# Mutating a nanobody against a Sphingomonas addiction module antidote protein

The target was the addiction module antidote protein from Sphingomonas.

Target sequence: MAIPTTPFDAAKYLTDAESQLELLNEALDTKSAPVVVHAIRTIVRARGIAEPTTKLDIDPTALSEVVAEGPDPTIAATLAVLHGLGFELQARIKSKAT

Starting nanobody, numbered sequentially along the chain: QVQLVESGGGLVQAGGSLRLSCAASRRSSSIVIMAWFRQAPGKEREFVAKIFKRSGSTTYGDSVKGRFTISRDKGKNTVYLQMDSLKPEDTAVYYCAAIAFTPRGRRVTIEIYWGQGTQVTVSS

Predicted structure:
Amino acid sequence: MAIPTTPFDAAKYLTDAESQLELLNEALDTKSAPVVVHAIRTIVRARGIAEPTTKLDIDPTALSEVVAEGPDPTIAATLAVLHGLGFELQARIKSKAT
Amino acid sequence: QVQLVESGGGLVQAGGSLRLSCAASRRSSSIVIMAWFRQAPGKEREFVAKIFKRSGSTTYGDSVKGRFTISRDKGKNTVYLQMDSLKPEDTAVYYCAAIAFTPRGRRVTIEIYWGQGTQVTVSS
Repeated sequence: MAIPTTPFDAAKYLTDAESQLELLNEALDTKSAPVVVHAIRTIVRARGIAEPTTKLDIDPTALSEVVAEGPDPTIAATLAVLHGLGFELQARIKSKAT
Repeated sequence: QVQLVESGGGLVQAGGSLRLSCAASRRSSSIVIMAWFRQAPGKEREFVAKIFKRSGSTTYGDSVKGRFTISRDKGKNTVYLQMDSLKPEDTAVYYCAAIAFTPRGRRVTIEIYWGQGTQVTVSS
């Protein structure tokens, strides 16, 4: 049910949507699947802290895949969890490095 | 890791102003949000203001909105809290905080880091 936290865990300070969006976008900018997955897990925990009695509207199989330790989740599970958290992804053309 | 050093606290008369600074130094961490919190004696730590690294947007606690302004140096990890129209109720230890991605071997964690705090005392 609740995910154990560490002494420096930030989730309880990320309970608002704007902070969660900022965290997700910064994670996506790293282009690292482990970082993105960890950000999503942190957002899920933050939602549980903010609204402990509210069920997330997320397919339980997708959620379990994303929060479980182990291999990176599928894109399908990741997108399902993001949608249930109220996020949408959009692609942008990559900027040229100068 | 992120280290935070606050400065600029002190004693000021009601109606006065102070400017707090927080210098962040980091190794391998990527800061996402910088914030100010405060804690008065016998009270829980209270959110004051935060600034988002990516968007530059700011948000404020209701008790300080319109009186306090958070800002940052362009291109640096230093944030400021300009505190105007100070009231005795603003008396507290003010803490700088940073939320960052921190690599830990092959894993990345999301952690909050705190400064040691700086005392602000507003006399009536």

All structures and outcomes here were computed with a structural model, so they are plausible predictions that no measurement has checked.

## The CDR loops along the target's helices and N-terminal loop

The first mutant changed F to N at position 101, in CDR3. Computed binding was about the same as for the starting design, which remained the reference. The phenylalanine had lain across target residues L23, E26, A27, V35 and A39, a largely hydrophobic helical surface, whereas the asparagine only grazed L23, E26 and V35. Giving up that packing would usually carry a cost, and the contacts did not explain why none appeared.

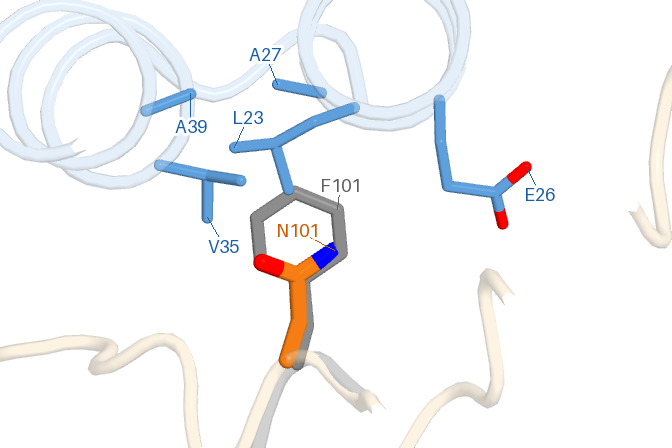
F to N at position 101 beside target L23, E26, A27, V35 and A39, with the old side chain in gray, the new one in orange and target residues in blue. The close-ups each come from a single predicted structure, whose polar contacts are dashed; a bond that most other predictions lack is treated as absent in the text.

Pairing K to Y at position 53, in CDR2, with E to F at position 111, in CDR3, left computed binding essentially unchanged, and neither mutation was kept. K53 had made a backbone hydrogen bond to target E22, which the tyrosine hardly reached. F111 extended the glutamate's contact with target F8 to include P7, and binder Y113 also met that proline. A gain on this target loop may have offset a loss on the helix.

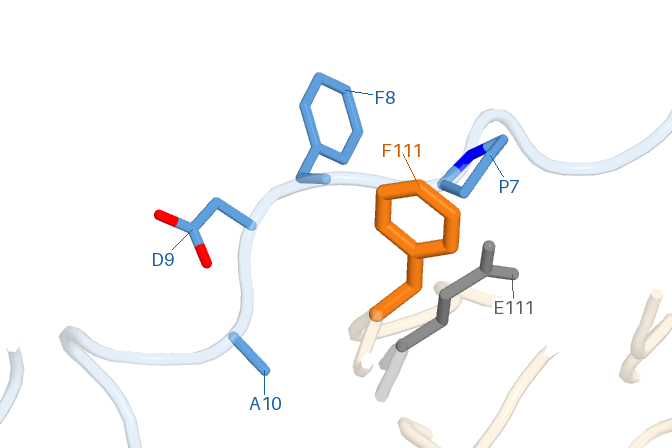
E to F at position 111, with target P7, F8, D9 and A10.

With V to K at position 32, in CDR1, computed binding held level, and the reference kept its valine. That valine sat against target E22, L23 and E26. A lysine might seem well suited to the glutamates, but it only leaned on E26 and formed no salt bridge. Elsewhere, binder F101 reached target T30, while binder V108 lost its backbone hydrogen bond to target H38.

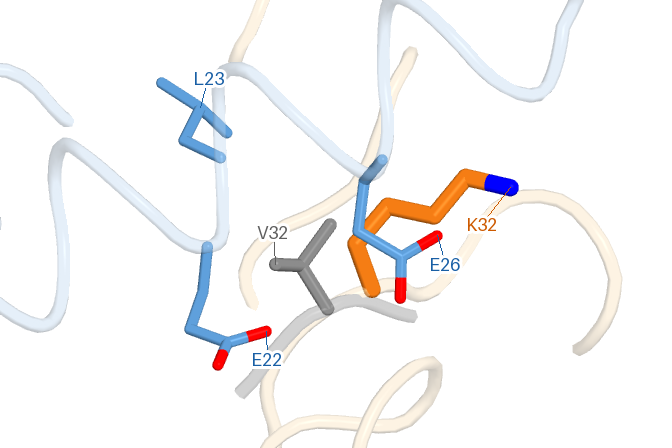
V to K at position 32, with target E22, L23 and E26.

## CDR2 and the hydrophobic side chains of CDR3

The next mutant combined R to N at position 54, in CDR2, with I to L at position 99, in CDR3. Computed binding went down, and both were discarded. R54 had provided a salt bridge to target D29, contact with N25 and a backbone hydrogen bond to E22. The asparagine instead lay against target E26 and hydrogen-bonded to it. I99 had spanned target A10, Y13 and L14, but leucine kept only L14. Backbone hydrogen bonds from binder V108 to target H38 and binder I112 to target F8 also disappeared. Either mutation could have caused the drop.

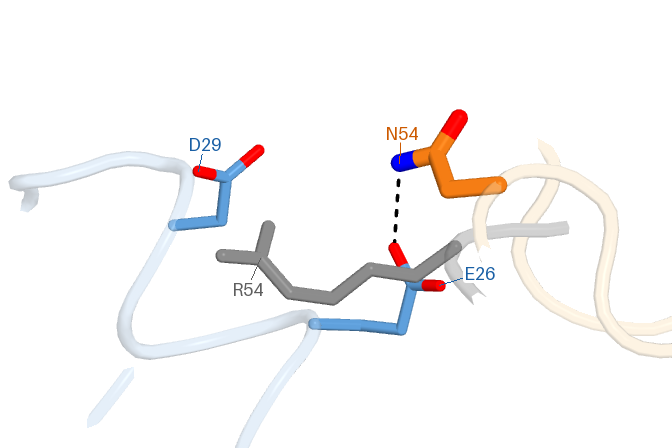
R to N at position 54, with target E26 and D29 and the old binder superimposed on the new pose.

Changing I to F at position 110, in CDR3, lowered computed binding, so the isoleucine stayed. It had nestled among target L23, H38, A39 and T42. The phenylalanine kept most of this, including a backbone hydrogen bond to H38, but lost A39, and the nanobody shifted on the target. Binder K50 gained a hydrogen bond to the backbone of target Y13, while binder I99 left target A10 and L14 and binder E111 left target F8. The ring was probably too bulky to fit without displacing its neighbors.

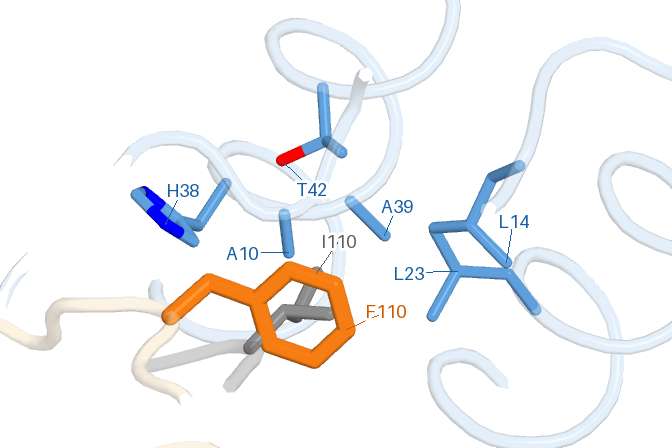
I to F at position 110, with target A10, L14, L23, H38, A39 and T42.

After I to A at position 99, computed binding fell, and the mutant was set aside. Alanine made no lasting contact where isoleucine had covered target A10, Y13 and L14. Binder I112 also lost target Y13 and its backbone pairing with F8, and binder E111 came off F8. Binder T109 and I110 picked up target H38 and A10, respectively, without making up the difference. This suggested that I99 both filled a hydrophobic patch and supported the neighboring stretch of CDR3.

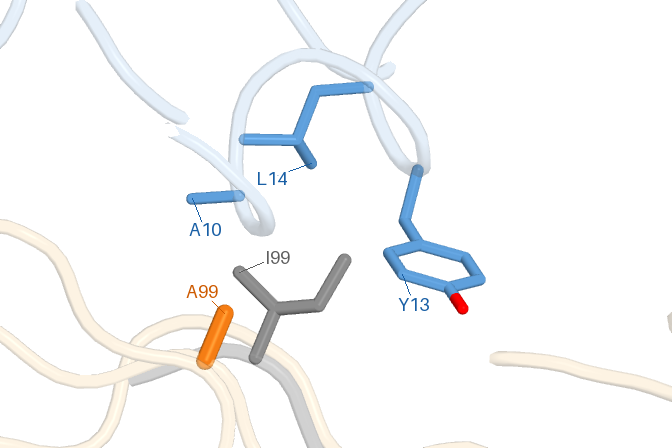
I to A at position 99, with target A10, Y13 and L14.

R to T at position 54 came together with V to L at position 108, in CDR3. Computed binding went down, leaving the reference as it was. The threonine hydrogen-bonded to target E26 in place of the arginine's contacts with E22, N25 and D29. The leucine still touched target V35 but lacked the valine's backbone hydrogen bond to H38. Binder I99 and E111 also lost target A10 and F8, respectively, though framework W114 gained F8. Both mutants lacking R54 had lost the D29 salt bridge and fared worse, which pointed to the arginine, although neither isolated it.

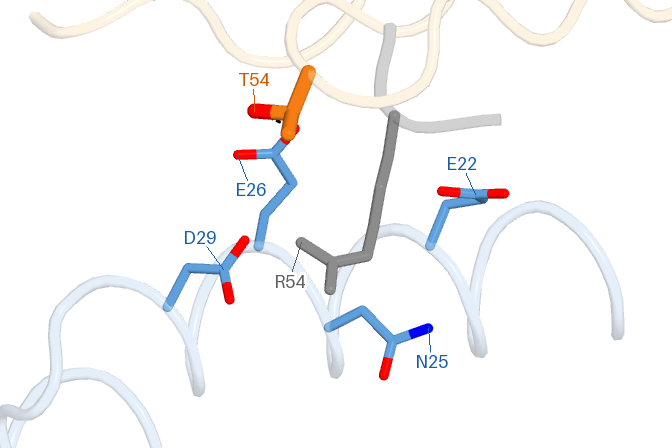
R to T at position 54, with target E22, N25, E26 and D29.

## CDR1 and CDR3 around the rim

Mutating S to R at position 30, in CDR1, raised computed binding, and this mutant became the reference. The serine had made no consistent contact. The longer arginine reached target E26 and T30 and formed a salt bridge with E26. A positive charge beside this acidic helix was the likely source of the gain, which came even though binder I112 lost target A10 and its backbone pairing with F8.

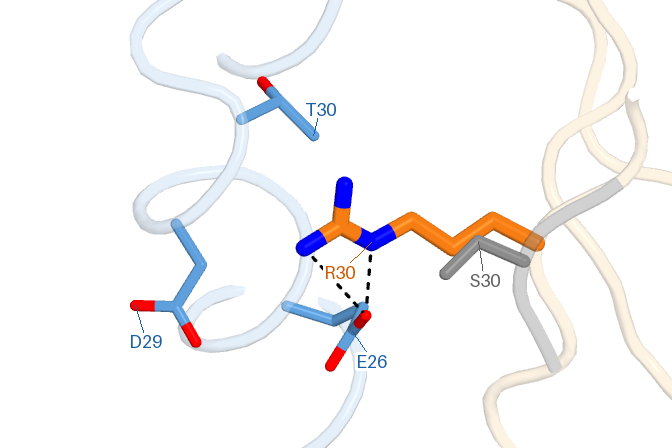
S to R at position 30, with target E26, D29 and T30.

On that background, E to Y at position 111 made little difference to computed binding and was not retained. The glutamate had touched target P7 in this reference, and the tyrosine lay against F8 instead. Binder I112 regained its backbone pairing with F8, and binder S55 hydrogen-bonded to target E22. These additions looked favorable but did not translate into a better prediction.

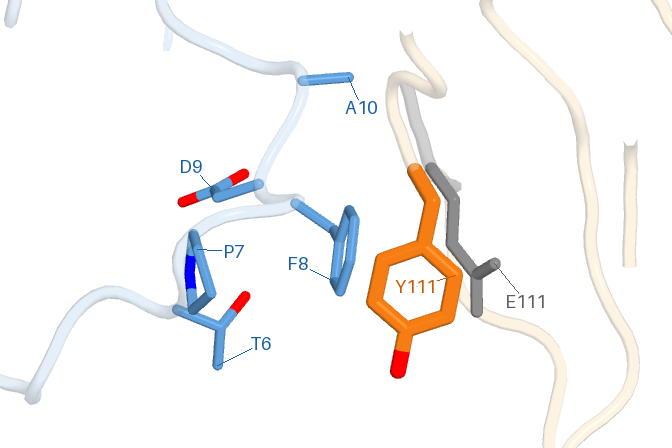
E to Y at position 111, with target T6, P7, F8, D9 and A10.

When the mutation was V to S at position 108, computed binding scarcely moved, and the valine was kept. It had rested on target V35 and made a backbone hydrogen bond to H38, while serine only brushed those residues. The valine's contacts therefore seemed to contribute little in this design.

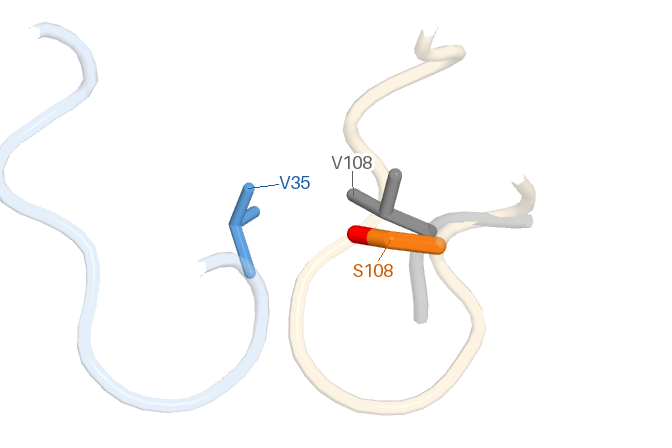
V to S at position 108, with target V35.

The next mutation was P to Q at position 103, in CDR3. Computed binding went up, and Q103 joined R30 in the reference. Proline had not engaged the target in any sustained way, but glutamine hydrogen-bonded to target S32 and lay against V35. Binder V108 also settled onto target P34 and H38, and binder I112 recovered its backbone pairing with target F8. The new amide may have helped directly, and removing the proline's constraint may have let the loop seat better.

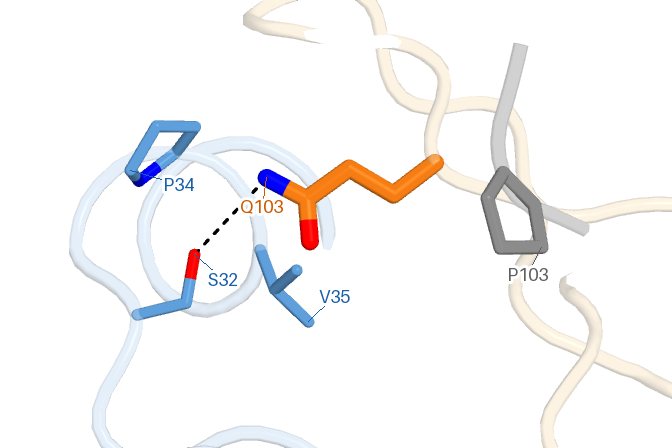
P to Q at position 103, with target S32, P34 and V35.

## The helical face and the adjoining target loop

For I to T at position 110, computed binding stayed about level, and the reference was unchanged. Here the isoleucine had contacted target L23, H38 and A39. Threonine touched T42, hydrogen-bonded to H38 and paired its backbone with that of A10. Binder Q103 lost its hydrogen bond to target S32, while binder R54 no longer sat near the like-charged target R92. Set beside the phenylalanine result, this suggested that position 110 tolerated polarity more readily than extra bulk.

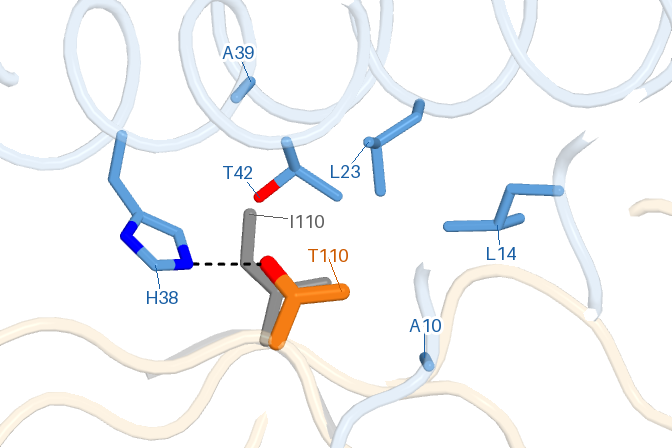
I to T at position 110, with target A10, L14, L23, H38, A39 and T42.

Changing I to V at position 33, in CDR1, had no appreciable effect on computed binding and was not carried forward. The shorter side chain lost the isoleucine's contact with target S19. In CDR2, K53 and R54 gave up their backbone hydrogen bonds to target E22, while binder S55 and S57 formed new ones to target E22 and E18, respectively. The exchange may have been roughly even.

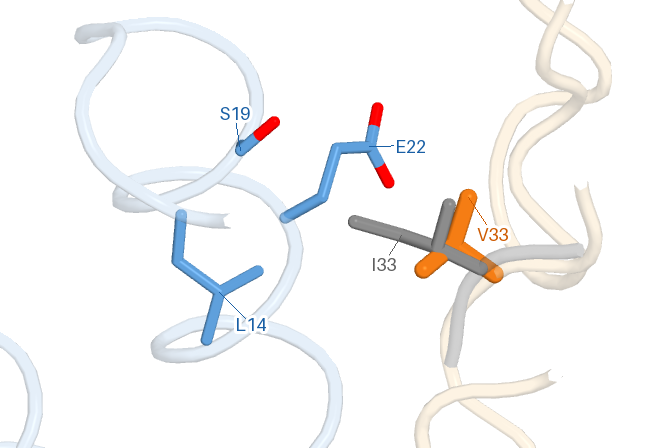
I to V at position 33, with target L14, S19 and E22.

Another mutant joined F to I at position 101 with E to Y at position 111. Computed binding rose, and both entered the reference. Isoleucine kept the phenylalanine's contacts with target L23, E26, A27 and V35, losing only A39. Tyrosine kept the glutamate's contacts with target P7 and F8 and added D9. A compact hydrophobic residue may have fitted the helices better, and removing a negative charge near D9 may have helped. However, Y111 alone had been neutral in an earlier reference and I101 was never tested alone, so the gain could be assigned only to the pair.

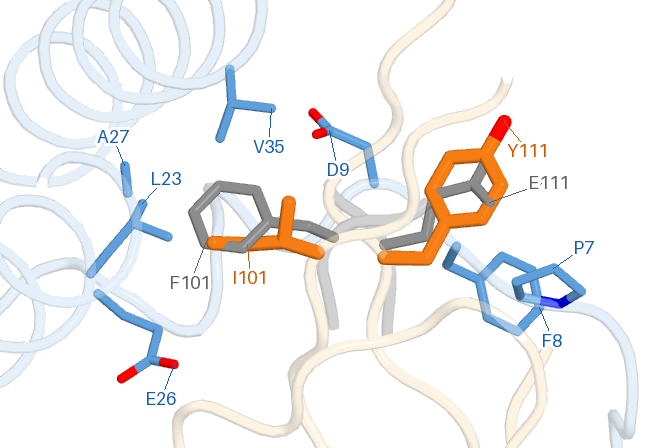
F to I at position 101 and E to Y at position 111, with target P7, F8, D9, L23, E26, A27 and V35.

With I to P at position 101, computed binding dropped sharply, and the isoleucine remained. Proline touched only target V35, giving up L23, E26 and A27. Packing also disappeared between binder R30 and target E26, binder Q103 and target V35, and binder I110 and target H38, though binder V108 gained a backbone hydrogen bond to H38. Since asparagine had earlier shed contacts here without penalty, lost side-chain packing seemed an incomplete explanation. More likely, proline's restricted backbone disturbed the shape of CDR3.

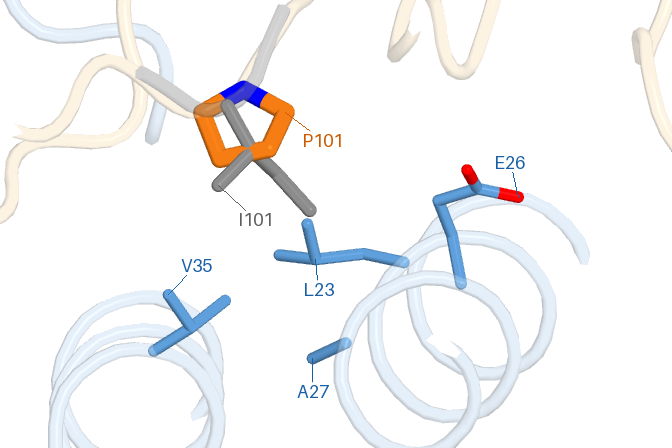
I to P at position 101, with target L23, E26, A27 and V35.

The mutation I to Y at position 99 sent computed binding down and was not adopted. Tyrosine kept target Y13 and L14 and added a hydrogen bond to the Y13 backbone, but it lost A10. Binder I33 also gained contact with target E22. Both a smaller and a larger residue had now done worse on their own, suggesting that this patch favored isoleucine's size and shape.

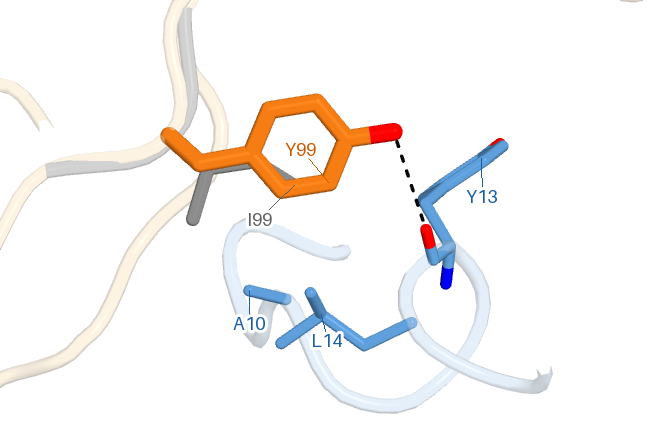
I to Y at position 99, with target A10, Y13 and L14.

## The interface as a whole

The best design carried S to R at position 30, F to I at position 101, P to Q at position 103 and E to Y at position 111. Its computed binding was far above that of the starting nanobody, and its interface was predicted with confidence.

Final sequence: QVQLVESGGGLVQAGGSLRLSCAASRRSSRIVIMAWFRQAPGKEREFVAKIFKRSGSTTYGDSVKGRFTISRDKGKNTVYLQMDSLKPEDTAVYYCAAIAITQRGRRVTIYIYWGQGTQVTVSS

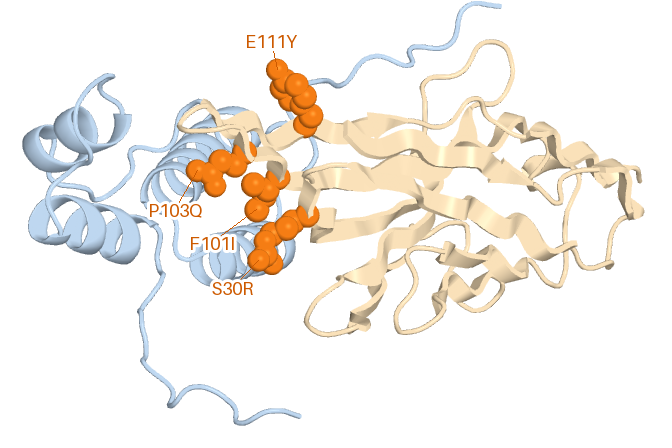
The whole final complex, with the target in pale blue, the binder in pale orange and side chains that differ from the start as orange spheres.

Along the target's acidic stretch, the predictions favored long, positively charged binder side chains: R30 against E26 and probably R54 against D29, alongside the untested K50 against D16. Placement mattered, since a lysine at binder position 32 added nothing. Near target S32 and V35, they preferred glutamine to proline at binder position 103.

Over the hydrophobic surface, they favored medium-sized, branched side chains in CDR3: I99 on target A10, Y13 and L14, and isoleucine or threonine at position 110 beside target H38 and T42. Binder I101, between target L23 and V35, was favored together with Y111 along target P7 to D9. Binder positions 33 and 108 tolerated smaller residues. The changes to avoid, by these predictions, were shrinking or enlarging I99, placing a bulky ring at position 110, probably removing R54, and above all putting proline at position 101.